# Shaping an antibody against a pentatricopeptide repeat protein

An asparagine on a target helix sits where the two chains of this antibody meet, accepting the close company of side chains from both. The target is a pentatricopeptide repeat-containing protein from Acer, possibly just one domain of it, and the binder is an Fv made of VH and VL. All structures and binding effects here come from computation rather than measurement.

Target sequence: MYAESGEAESARKVFSDLKRKDTMAWTSMIIGLAMHGHGEEALSTFKRMQEDATVSPDQITYIGVLCACSHVGLVEKGQRHFTEMINVYGIEPTIEHYGCMVDLLSRAGYFEEAERLFRKQQQL

Starting design: VH: EVKLDETGGGLVQPGRPMKLSCVASGFDFENRLMNWVRQSPEKGLEWVAQIFKGFYLVETYYSDSVKGRFTISRDDSKSSVYLQMNNLRAEDMGIYYCTSNYYAIIYWGQGTLVTVSA VL: DVVMTQTPLSLPVSLGDQASISCRSSQSSLYGNGNNLLHWYLQKPGQSPKLLIYKASERASGVPDRFSGSGSGTDFTLKISRVEAEDLGVYFCSQITFDGFTFGGGTKLEIK

A model of the two together, with the target as the first chain:
Amino acid sequence: MYAESGEAESARKVFSDLKRKDTMAWTSMIIGLAMHGHGEEALSTFKRMQEDATVSPDQITYIGVLCACSHVGLVEKGQRHFTEMINVYGIEPTIEHYGCMVDLLSRAGYFEEAERLFRKQQQL
Amino acid sequence: EVKLDETGGGLVQPGRPMKLSCVASGFDFENRLMNWVRQSPEKGLEWVAQIFKGFYLVETYYSDSVKGRFTISRDDSKSSVYLQMNNLRAEDMGIYYCTSNYYAIIYWGQGTLVTVSA
Amino acid sequence: DVVMTQTPLSLPVSLGDQASISCRSSQSSLYGNGNNLLHWYLQKPGQSPKLLIYKASERASGVPDRFSGSGSGTDFTLKISRVEAEDLGVYFCSQITFDGFTFGGGTKLEIK
């Protein structure tokens, strides 16, 4: 769904024009934004998703959210979203979620914490 | 088998402190969401506090009725959760359960009774 | 400031009866449809509470299929199709908020 900058405006317009946004539509936009360097916009989009009473985030949504946190370098927000995923939405972390957190911690210079978490990830 | 074993309850005078302990076994304690929940005849079940030890930051949450008076903590090397209760009041009386959750509270200890009386 | 209101407070039944317990939240969830936040617990005499239903309708491990949960938004129902002696006790609903849990006041299921 998400593409390079000119195609990014087309993807945003397609998403905006959707009459009804389901979990997949929200998740695809969040992931696309996160993967293409628009991490803050991805987090903004996630906040809008949370305000929609008709949908709920899933495992894949949170991969996008944590990836966005990693690319922007938001260590505290990344941990808070990880906790929210478990506590609010009941989503058990997968190897991909731990991978996002290892990347976030590594990019932020928390190398001992990242290494400990990487070892836990390998046990999965 | 998962076990949560609370200790430290008993009789305490109003205004005095007390510390509860909970030892966990039978599951991966690291990165687990842990809570204290209390029960009284007057208020029923009442959530008290939660602790999550994240990757570099510990997150704690408290009900409004105990903020500023109670402190939840944990020691992962001992698989233990603690509740330091300061300035105890009559309304704090009840059975205190150590609990563990994901989305819902899945595991409950047997509870430890806290009695606040002069 | 979520308040969970359960009705009835006491529910006398005969064994084999159908029972229905209601739980109402004072506000809709800010975290989607609300069903993923609503859970039911049973506390039998002399025991700790135990998870019965999670996410409004999902039975916890070992819970018989005579228990069912339903509802959404602010109104939720627990039904027992045929009450057995082991079902007696106090039923609690709860709703998770971002930073904690709120419990209903409980419904005592007891023999007439």
């Amino acid at each position: 769904m998400y593409a390079e900058s000119g195609e990014a405006e087309s993807a945003r317009k397609v998403f905006s024009d959707l009459k009804r946004k389901d979990t997949m539509a929200w998740t695809s936009m969040i992931i696309g934004l996160a993967m293409h360097g628009h991490g803050e916009e991805a987090l903004s989009t996630f906040k809008r998703m949370q305000e929609d009473a008709t949908v709920s985030p899933d495992q894949i949504t949170y991969i996008g959210v944590l990836c966005a946190c990693s690319h922007v370098g938001l260590v505290e927000k990344g941990q808070r979203h990880f906790t929210e995923m478990i506590n609010v939405y009941g989503i058990e972390p997968t190897i991909e979620h731990y991978g996002c957190m290892v990347d976030l911690l590594s990019r932020a210079g928390y190398f001992e914490e990242a290494e400990r978490l990487f070892r836990k990830q390998q046990q999965l | 088998e998962v076990k949560l074993d609370e200790t430290g309850g008993g009789l305490v005078q109003p205004g005095r402190p007390m510390k509860l302990s909970c030892v966990a076994s039978g599951f991966d304690f690291e990165n687990r969401l842990m809570n204290w929940v209390r029960q009284s005849p007057e208020k029923g079940l009442e959530w008290v506090a939660q602790i999550f030890k994240g990757f570099y930051l510990v997150e704690t949450y408290y009900s409004d009725s105990v903020k500023g008076r109670f402190t939840i903590s944990r020691d992962d090397s001992k698989s233990s959760v603690y509740l330091q209760m300061n300035n105890l009041r009559a309304e704090d009386m009840g059975i205190y359960y150590c609990t563990s959750n994901y989305y819902a509270i899945i595991y409950w200890g047997q509870g430890t009774l806290v009695t606040v009386s002069a | 400031d979520v308040v969970m209101t359960q009705t009835p407070l006491s529910l006398p039944v005969s064994l084999g009866d159908q029972a229905s317990i209601s739980c109402r939240s004072s506000q809709s969830s800010l975290y989607g449809n609300g069903n993923n936040l609503l859970h039911w617990y049973l506390q039998k005499p002399g025991q700790s509470p135990k998870l019965l239903i999670y996410k409004a309708s999902e039975r916890a491990s070992g819970v018989p299929d005579r228990f069912s949960g339903s509802g959404s938004g602010t109104d939720f129902t627990l039904k027992i199709s045929r009450v057995e002696a082991e079902d007696l006790g106090v039923y609690f609903c709860s709703q998770i908020t971002f930073d904690g849990f709120t419990f209903g006041g409980g419904t005592k299921l007891e023999i007439k």

Numbering runs sequentially along each chain, not by an antibody scheme. Binder residues carry VH or VL, and all others belong to the target, including that asparagine, Asn87. Each step edits the current lead, the best design so far, and is compared with it.

## The VH CDR2 loop

The first step, VH Phe55His, is predicted to reduce target engagement sharply. The phenylalanine lies against Phe82, Met101, Leu105 and Leu117, while its backbone hydrogen-bonds to Gln79. The variant has no reliable pose, so its contacts are unknown, but a polar ring is plausibly a poor match for this hydrophobic patch.

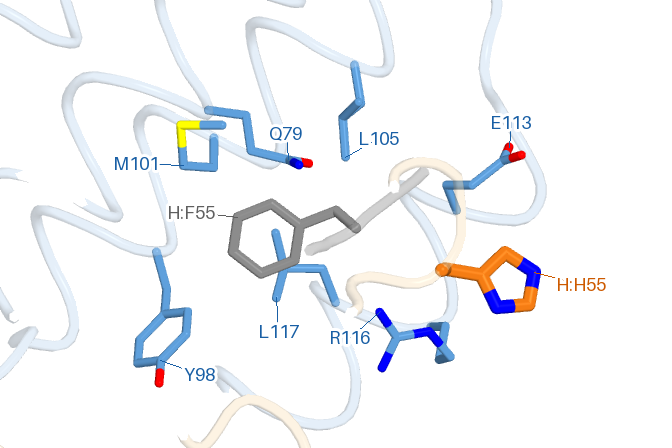
VH Phe55His, overlaid on the earlier pose near Gln79, Met101, Leu105 and Leu117, with the old side chain gray, the new orange and target residues blue. In every panel, a dashed line is a polar contact in that particular model; only those that persist from model to model count as bonds in the text.

Against the target, VH Tyr56Thr is predicted to perform far better than the current lead. Tyrosine touches Val75, Gln79, Tyr110 and Glu113 and hydrogen-bonds to the Glu76 backbone. Threonine keeps Tyr110 and Glu113 and hydrogen-bonds to Gln79 through both backbone and side chain. VH Phe55 now also meets Gln79 and VH Leu57 meets Glu76, although VH Tyr102 loses its contacts. The smaller residue may let the loop seat more snugly. This edit is carried forward.

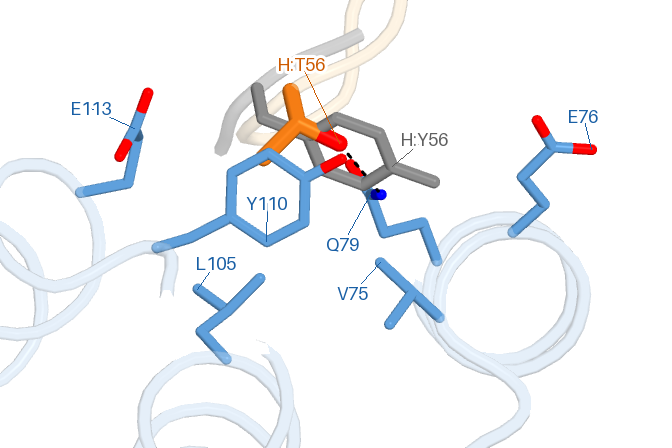
VH Tyr56Thr beside Glu76, Gln79, Tyr110 and Glu113.

With VH Phe52Tyr in place, the binder is expected to underperform the current lead. Phenylalanine rests on Gln79 and Thr83. Tyrosine keeps Thr83 and hydrogen-bonds to the Gln79 backbone, but the VH Glu30 salt bridge to Lys120 and the VH Asn31 bond to Asn87 disappear. Accommodating the hydroxyl may cost more than its bond returns.

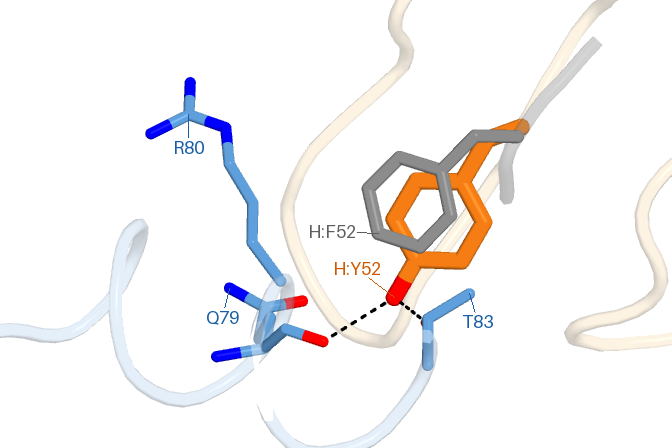
VH Phe52Tyr beside Gln79, Arg80 and Thr83.

## VL against the target's loops

The VL Lys55Leu variant is predicted to bind far worse. This CDR2 lysine hydrogen-bonds to the Tyr89 backbone, whereas leucine has no donor in its side chain and finds no stable contact. Bonds from VL Gly32 to Gln50 and VL Asn36 to Ser56 also go, suggesting that the lysine steadies this edge.

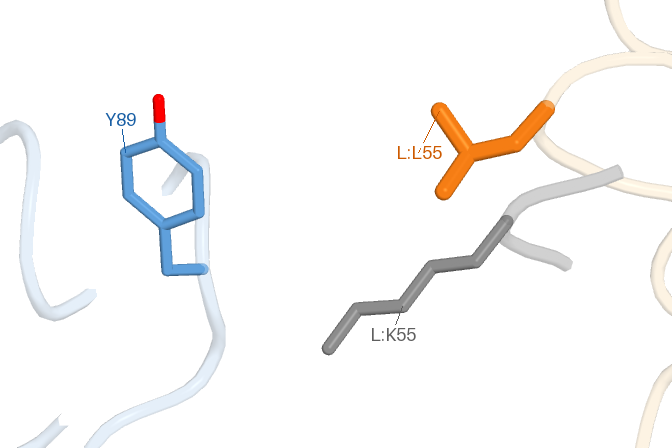
VL Lys55Leu beside Tyr89.

Once VL Asn33Leu is made, the modelled grip stays about as tight. The CDR1 asparagine touches Ala53 and hydrogen-bonds to its backbone. Leucine does neither, and the VL Gly32 bond to Gln50 is lost too, so these peripheral contacts seem to contribute little.

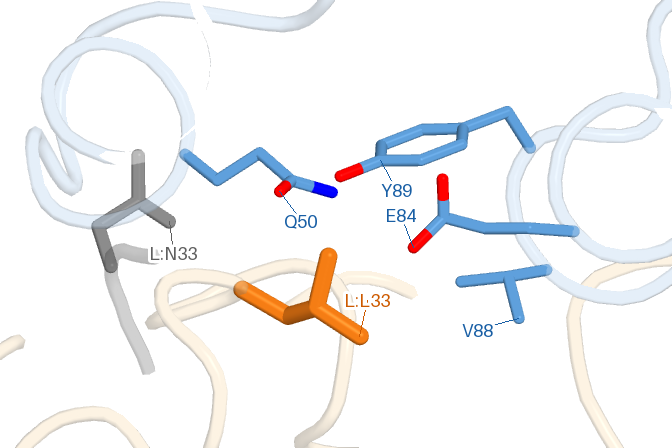
VL Asn33Leu near Gln50, Val88 and Tyr89, with the old binder overlaid on the new pose.

## VH CDR1 and CDR2 along the helices

VH Phe55Leu probably brings a large loss in predicted affinity. Leucine keeps the backbone bond to Gln79 and touches Glu113 and Leu117, but gives up Phe82, Met101 and Leu105. Hydrophobicity alone is apparently insufficient, and the patch may need the reach of a broad ring.

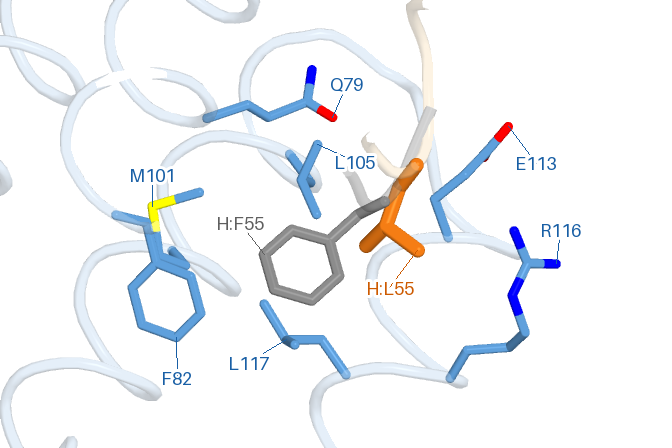
VH Phe55Leu among Phe82, Met101, Leu105 and Leu117.

VH Leu57Asn leaves computed engagement comparable to that of the current lead. Leucine rests against Glu76 and Gln79, which asparagine only grazes. Elsewhere, VH Ala104 gains a backbone bond to Asn87 while several VL contacts fade. Either these changes offset one another or the leucine matters little.

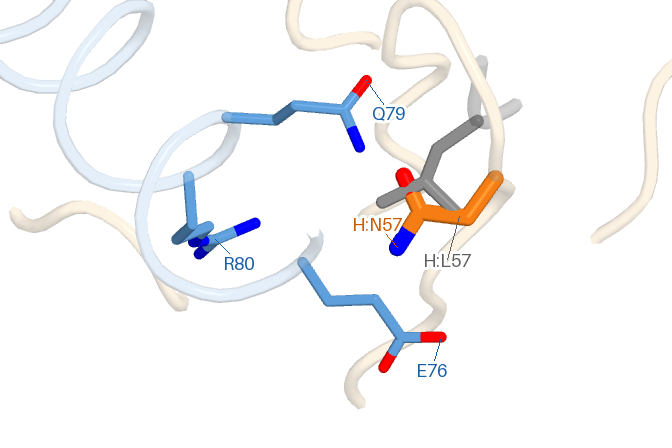
VH Leu57Asn beside Glu76, Gln79 and Arg80.

VH Asp28Asn is predicted to perform worse against the target. The CDR1 aspartate forms a salt bridge with Lys120, whereas the neutral amide hardly makes contact. The neighboring bridge from VH Glu30 to Arg116 also breaks. Since size changes so little, the lost charge is the likely cause.

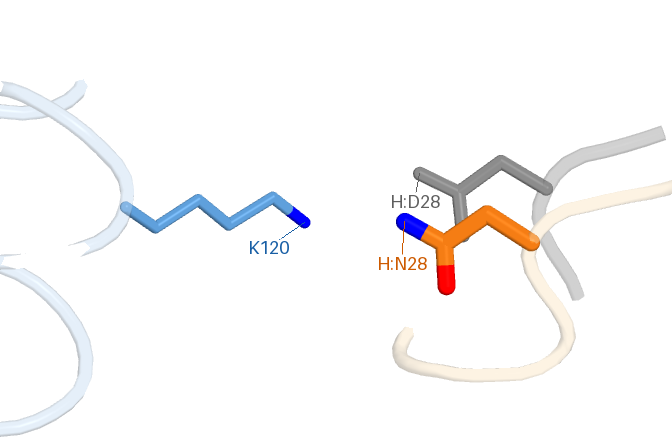
VH Asp28Asn beside Lys120.

With VH Phe52Pro, the modelled binder falls far behind the current lead. Proline holds neither Gln79 nor Thr83, and VH Leu57 also leaves Gln79. Removing the aromatic surface while constraining the backbone may unsettle CDR2.

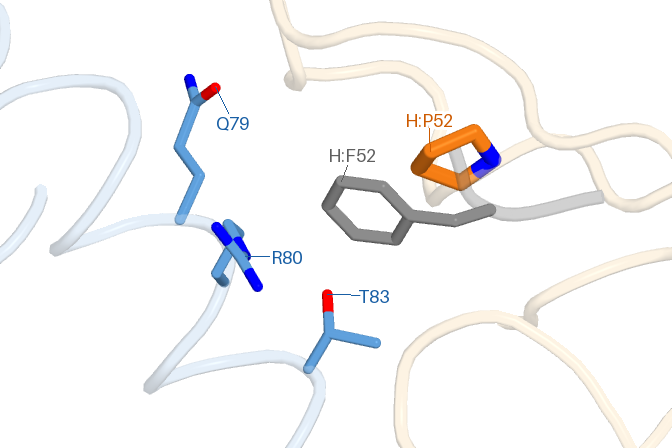
VH Phe52Pro beside Gln79, Arg80 and Thr83.

## From Val88 to Glu92

The VL Lys55Met variant is expected to bind worse. Methionine approaches lysine in length, but it only brushes Val88 and cannot replace the bond to the Tyr89 backbone. As with leucine, the VL bonds to Gln50 and Ser56 vanish. Both results point to the value of lysine's charged, hydrogen-bonding tip.

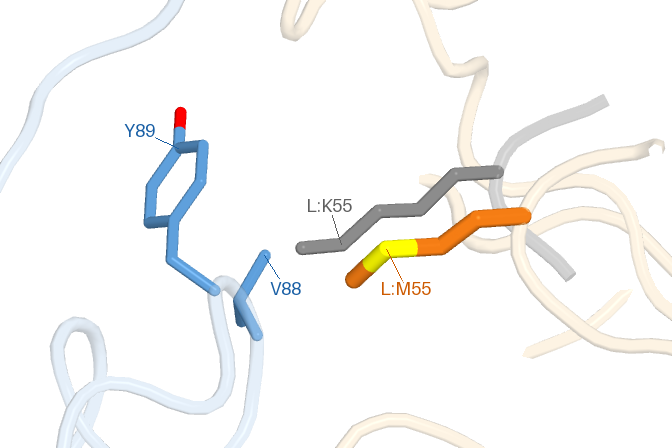
VL Lys55Met beside Val88 and Tyr89.

After VH Tyr103Arg, the binder is predicted to grip more tightly. The CDR3 tyrosine touches Gly90, while arginine lies against Glu92. VH Tyr102 also regains Glu92, and VH Asn101 bonds to the Asn87 backbone. A positive charge plausibly suits this acidic spot, although the arginine forms no salt bridge in this model. The edit joins VH Tyr56Thr in the current lead.

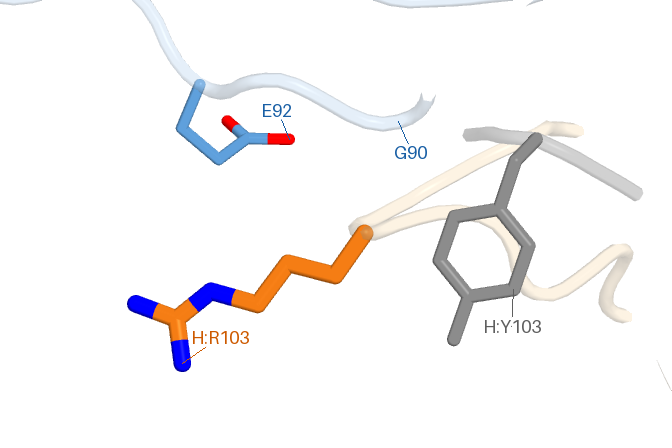
VH Tyr103Arg near Gly90 and Glu92, with the old binder overlaid on the new pose.

## The central helix and VL CDR3

For VH Leu33Arg, the prediction is a large loss in affinity. The CDR1 leucine sits against Asn87 and makes a backbone hydrogen bond with it. Arginine keeps the contact but loses the bond. A long, charged side chain may be hard to house so centrally.

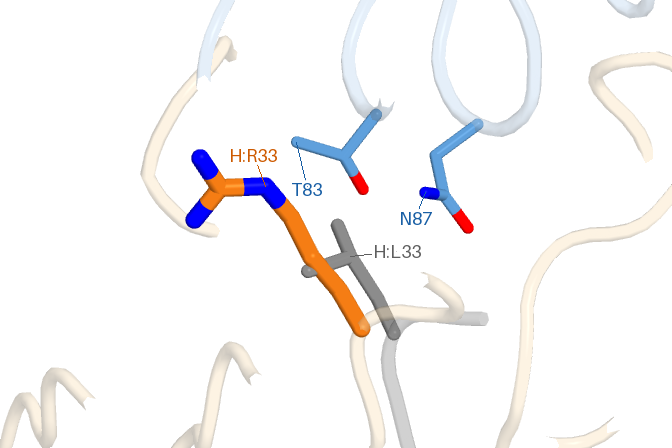
VH Leu33Arg beside Thr83 and Asn87.

The computed effect of VL Phe98Ile on engagement is negligible. Phenylalanine covers Thr83 and Glu84, and isoleucine keeps only Glu84. Meanwhile VH Leu57 gains contact with Arg80 and a backbone bond to Gln79, and VH Tyr102 loses Glu92. An aromatic ring appears optional here.

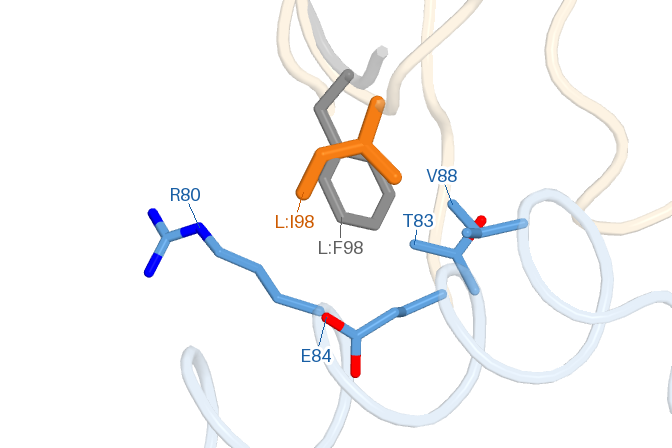
VL Phe98Ile near Thr83, Glu84 and Val88.

VL Asp99Glu performs on par with the current lead in the prediction. Neither acid makes a lasting target contact, so the extra length has little to act on.

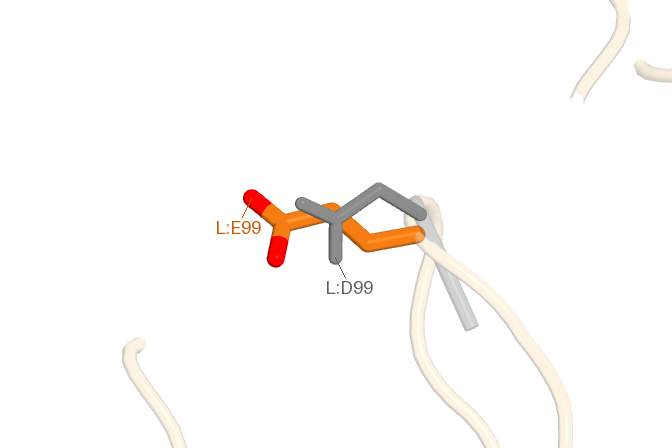
VL Asp99Glu, with no target residue close enough to draw.

## The hydrophobic patch and VL CDR1

With VH Phe55Pro in place, the binder is predicted to trail the current lead. Proline touches Gln79, Leu105 and Glu113, but loses Phe82, Met101, Leu117 and the backbone bond to Gln79. VH Arg103 gains a salt bridge to Glu92 as VH Arg32 loses its own. Incomplete filling of the patch again seems costly, though the contacts do not explain why proline's penalty is milder than leucine's.

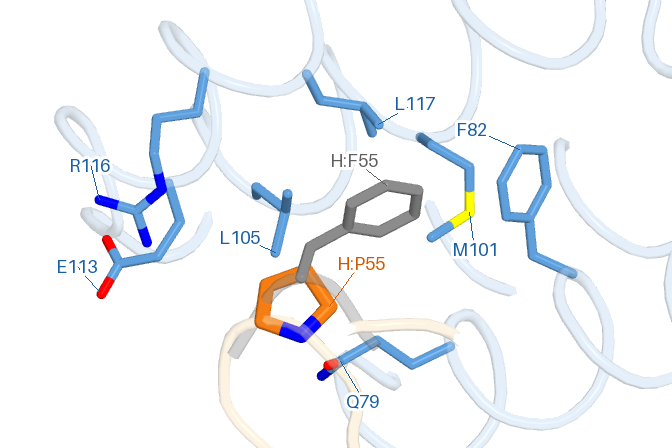
VH Phe55Pro among Gln79, Phe82, Leu105 and Glu113.

The VH Phe55Asn variant binds far worse in the computation. Asparagine retains the backbone bond to Gln79 and touches Leu105 and Leu117, but misses Phe82 and Met101. Small and polar, it probably leaves the hydrophobic surface poorly covered.

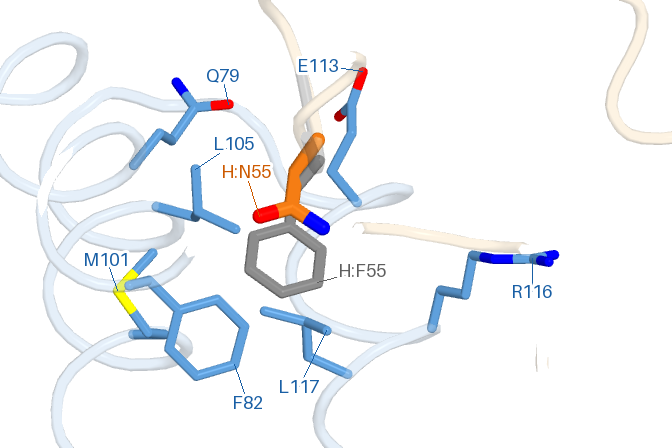
VH Phe55Asn among Phe82, Met101, Leu105 and Leu117.

Once VL Gly32Thr is made, the expected grip is about the same. Glycine forms a backbone-to-backbone bond with Gln50, while threonine makes no stable contact. As in the VL Asn33Leu step, that bond appears dispensable.

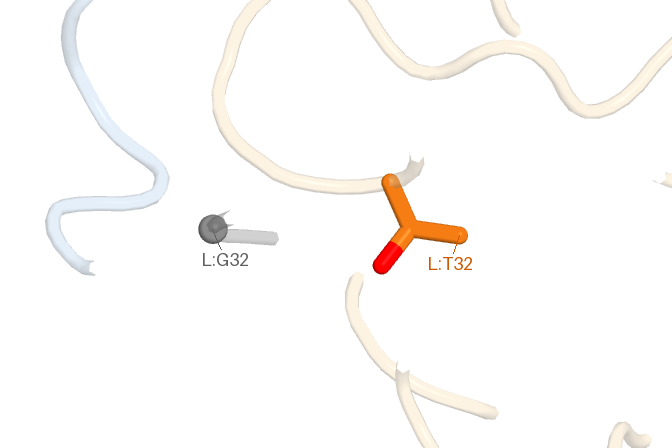
VL Gly32Thr, with the old binder overlaid on the new pose and no target residue close enough to draw.

## What the target asks of a binder

The best design carries VH Tyr56Thr + VH Tyr103Arg. It is predicted to bind far better than the start, and its modelled interface is moderately confident.

Final design: VH: EVKLDETGGGLVQPGRPMKLSCVASGFDFENRLMNWVRQSPEKGLEWVAQIFKGFTLVETYYSDSVKGRFTISRDDSKSSVYLQMNNLRAEDMGIYYCTSNYRAIIYWGQGTLVTVSA VL: DVVMTQTPLSLPVSLGDQASISCRSSQSSLYGNGNNLLHWYLQKPGQSPKLLIYKASERASGVPDRFSGSGSGTDFTLKISRVEAEDLGVYFCSQITFDGFTFGGGTKLEIK

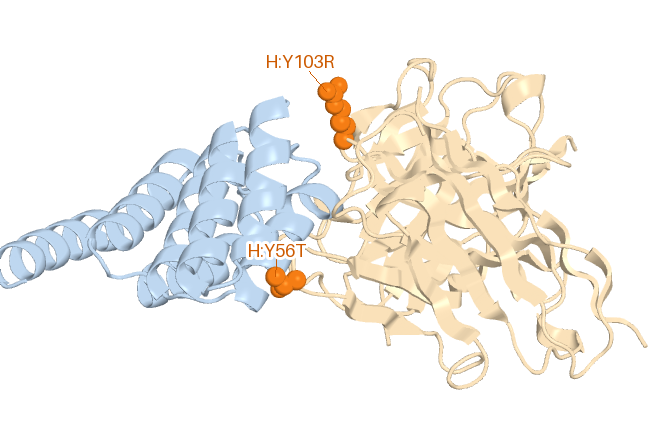
The final complex, with the target pale blue, the binder pale orange and the side chains that differ from the start as orange spheres.

The predictions favor an interface anchored by VH CDR2. VH Phe55 supplies a large, nonpolar ring that spans Phe82, Met101, Leu105 and Leu117. Beside it, the small, polar VH Thr56 bonds to Gln79, and VH Phe52 covers Gln79 and Thr83 with an unsubstituted ring. At Asn87, the uncharged VH Leu33 is preferred to arginine.

Around this core, the predictions favor an acid at VH position 28 facing Lys120, arginine at VH position 103 near Glu92, and lysine at VL position 55 to bond with the Tyr89 backbone. VH position 57 and VL positions 32, 33, 98 and 99 tolerate the single edits tried, without benefit. The changes to avoid are shrinking VH Phe55 or making it polar, putting tyrosine or proline at VH position 52, bringing arginine into VH position 33, and removing the charge from VH Asp28 or VL Lys55.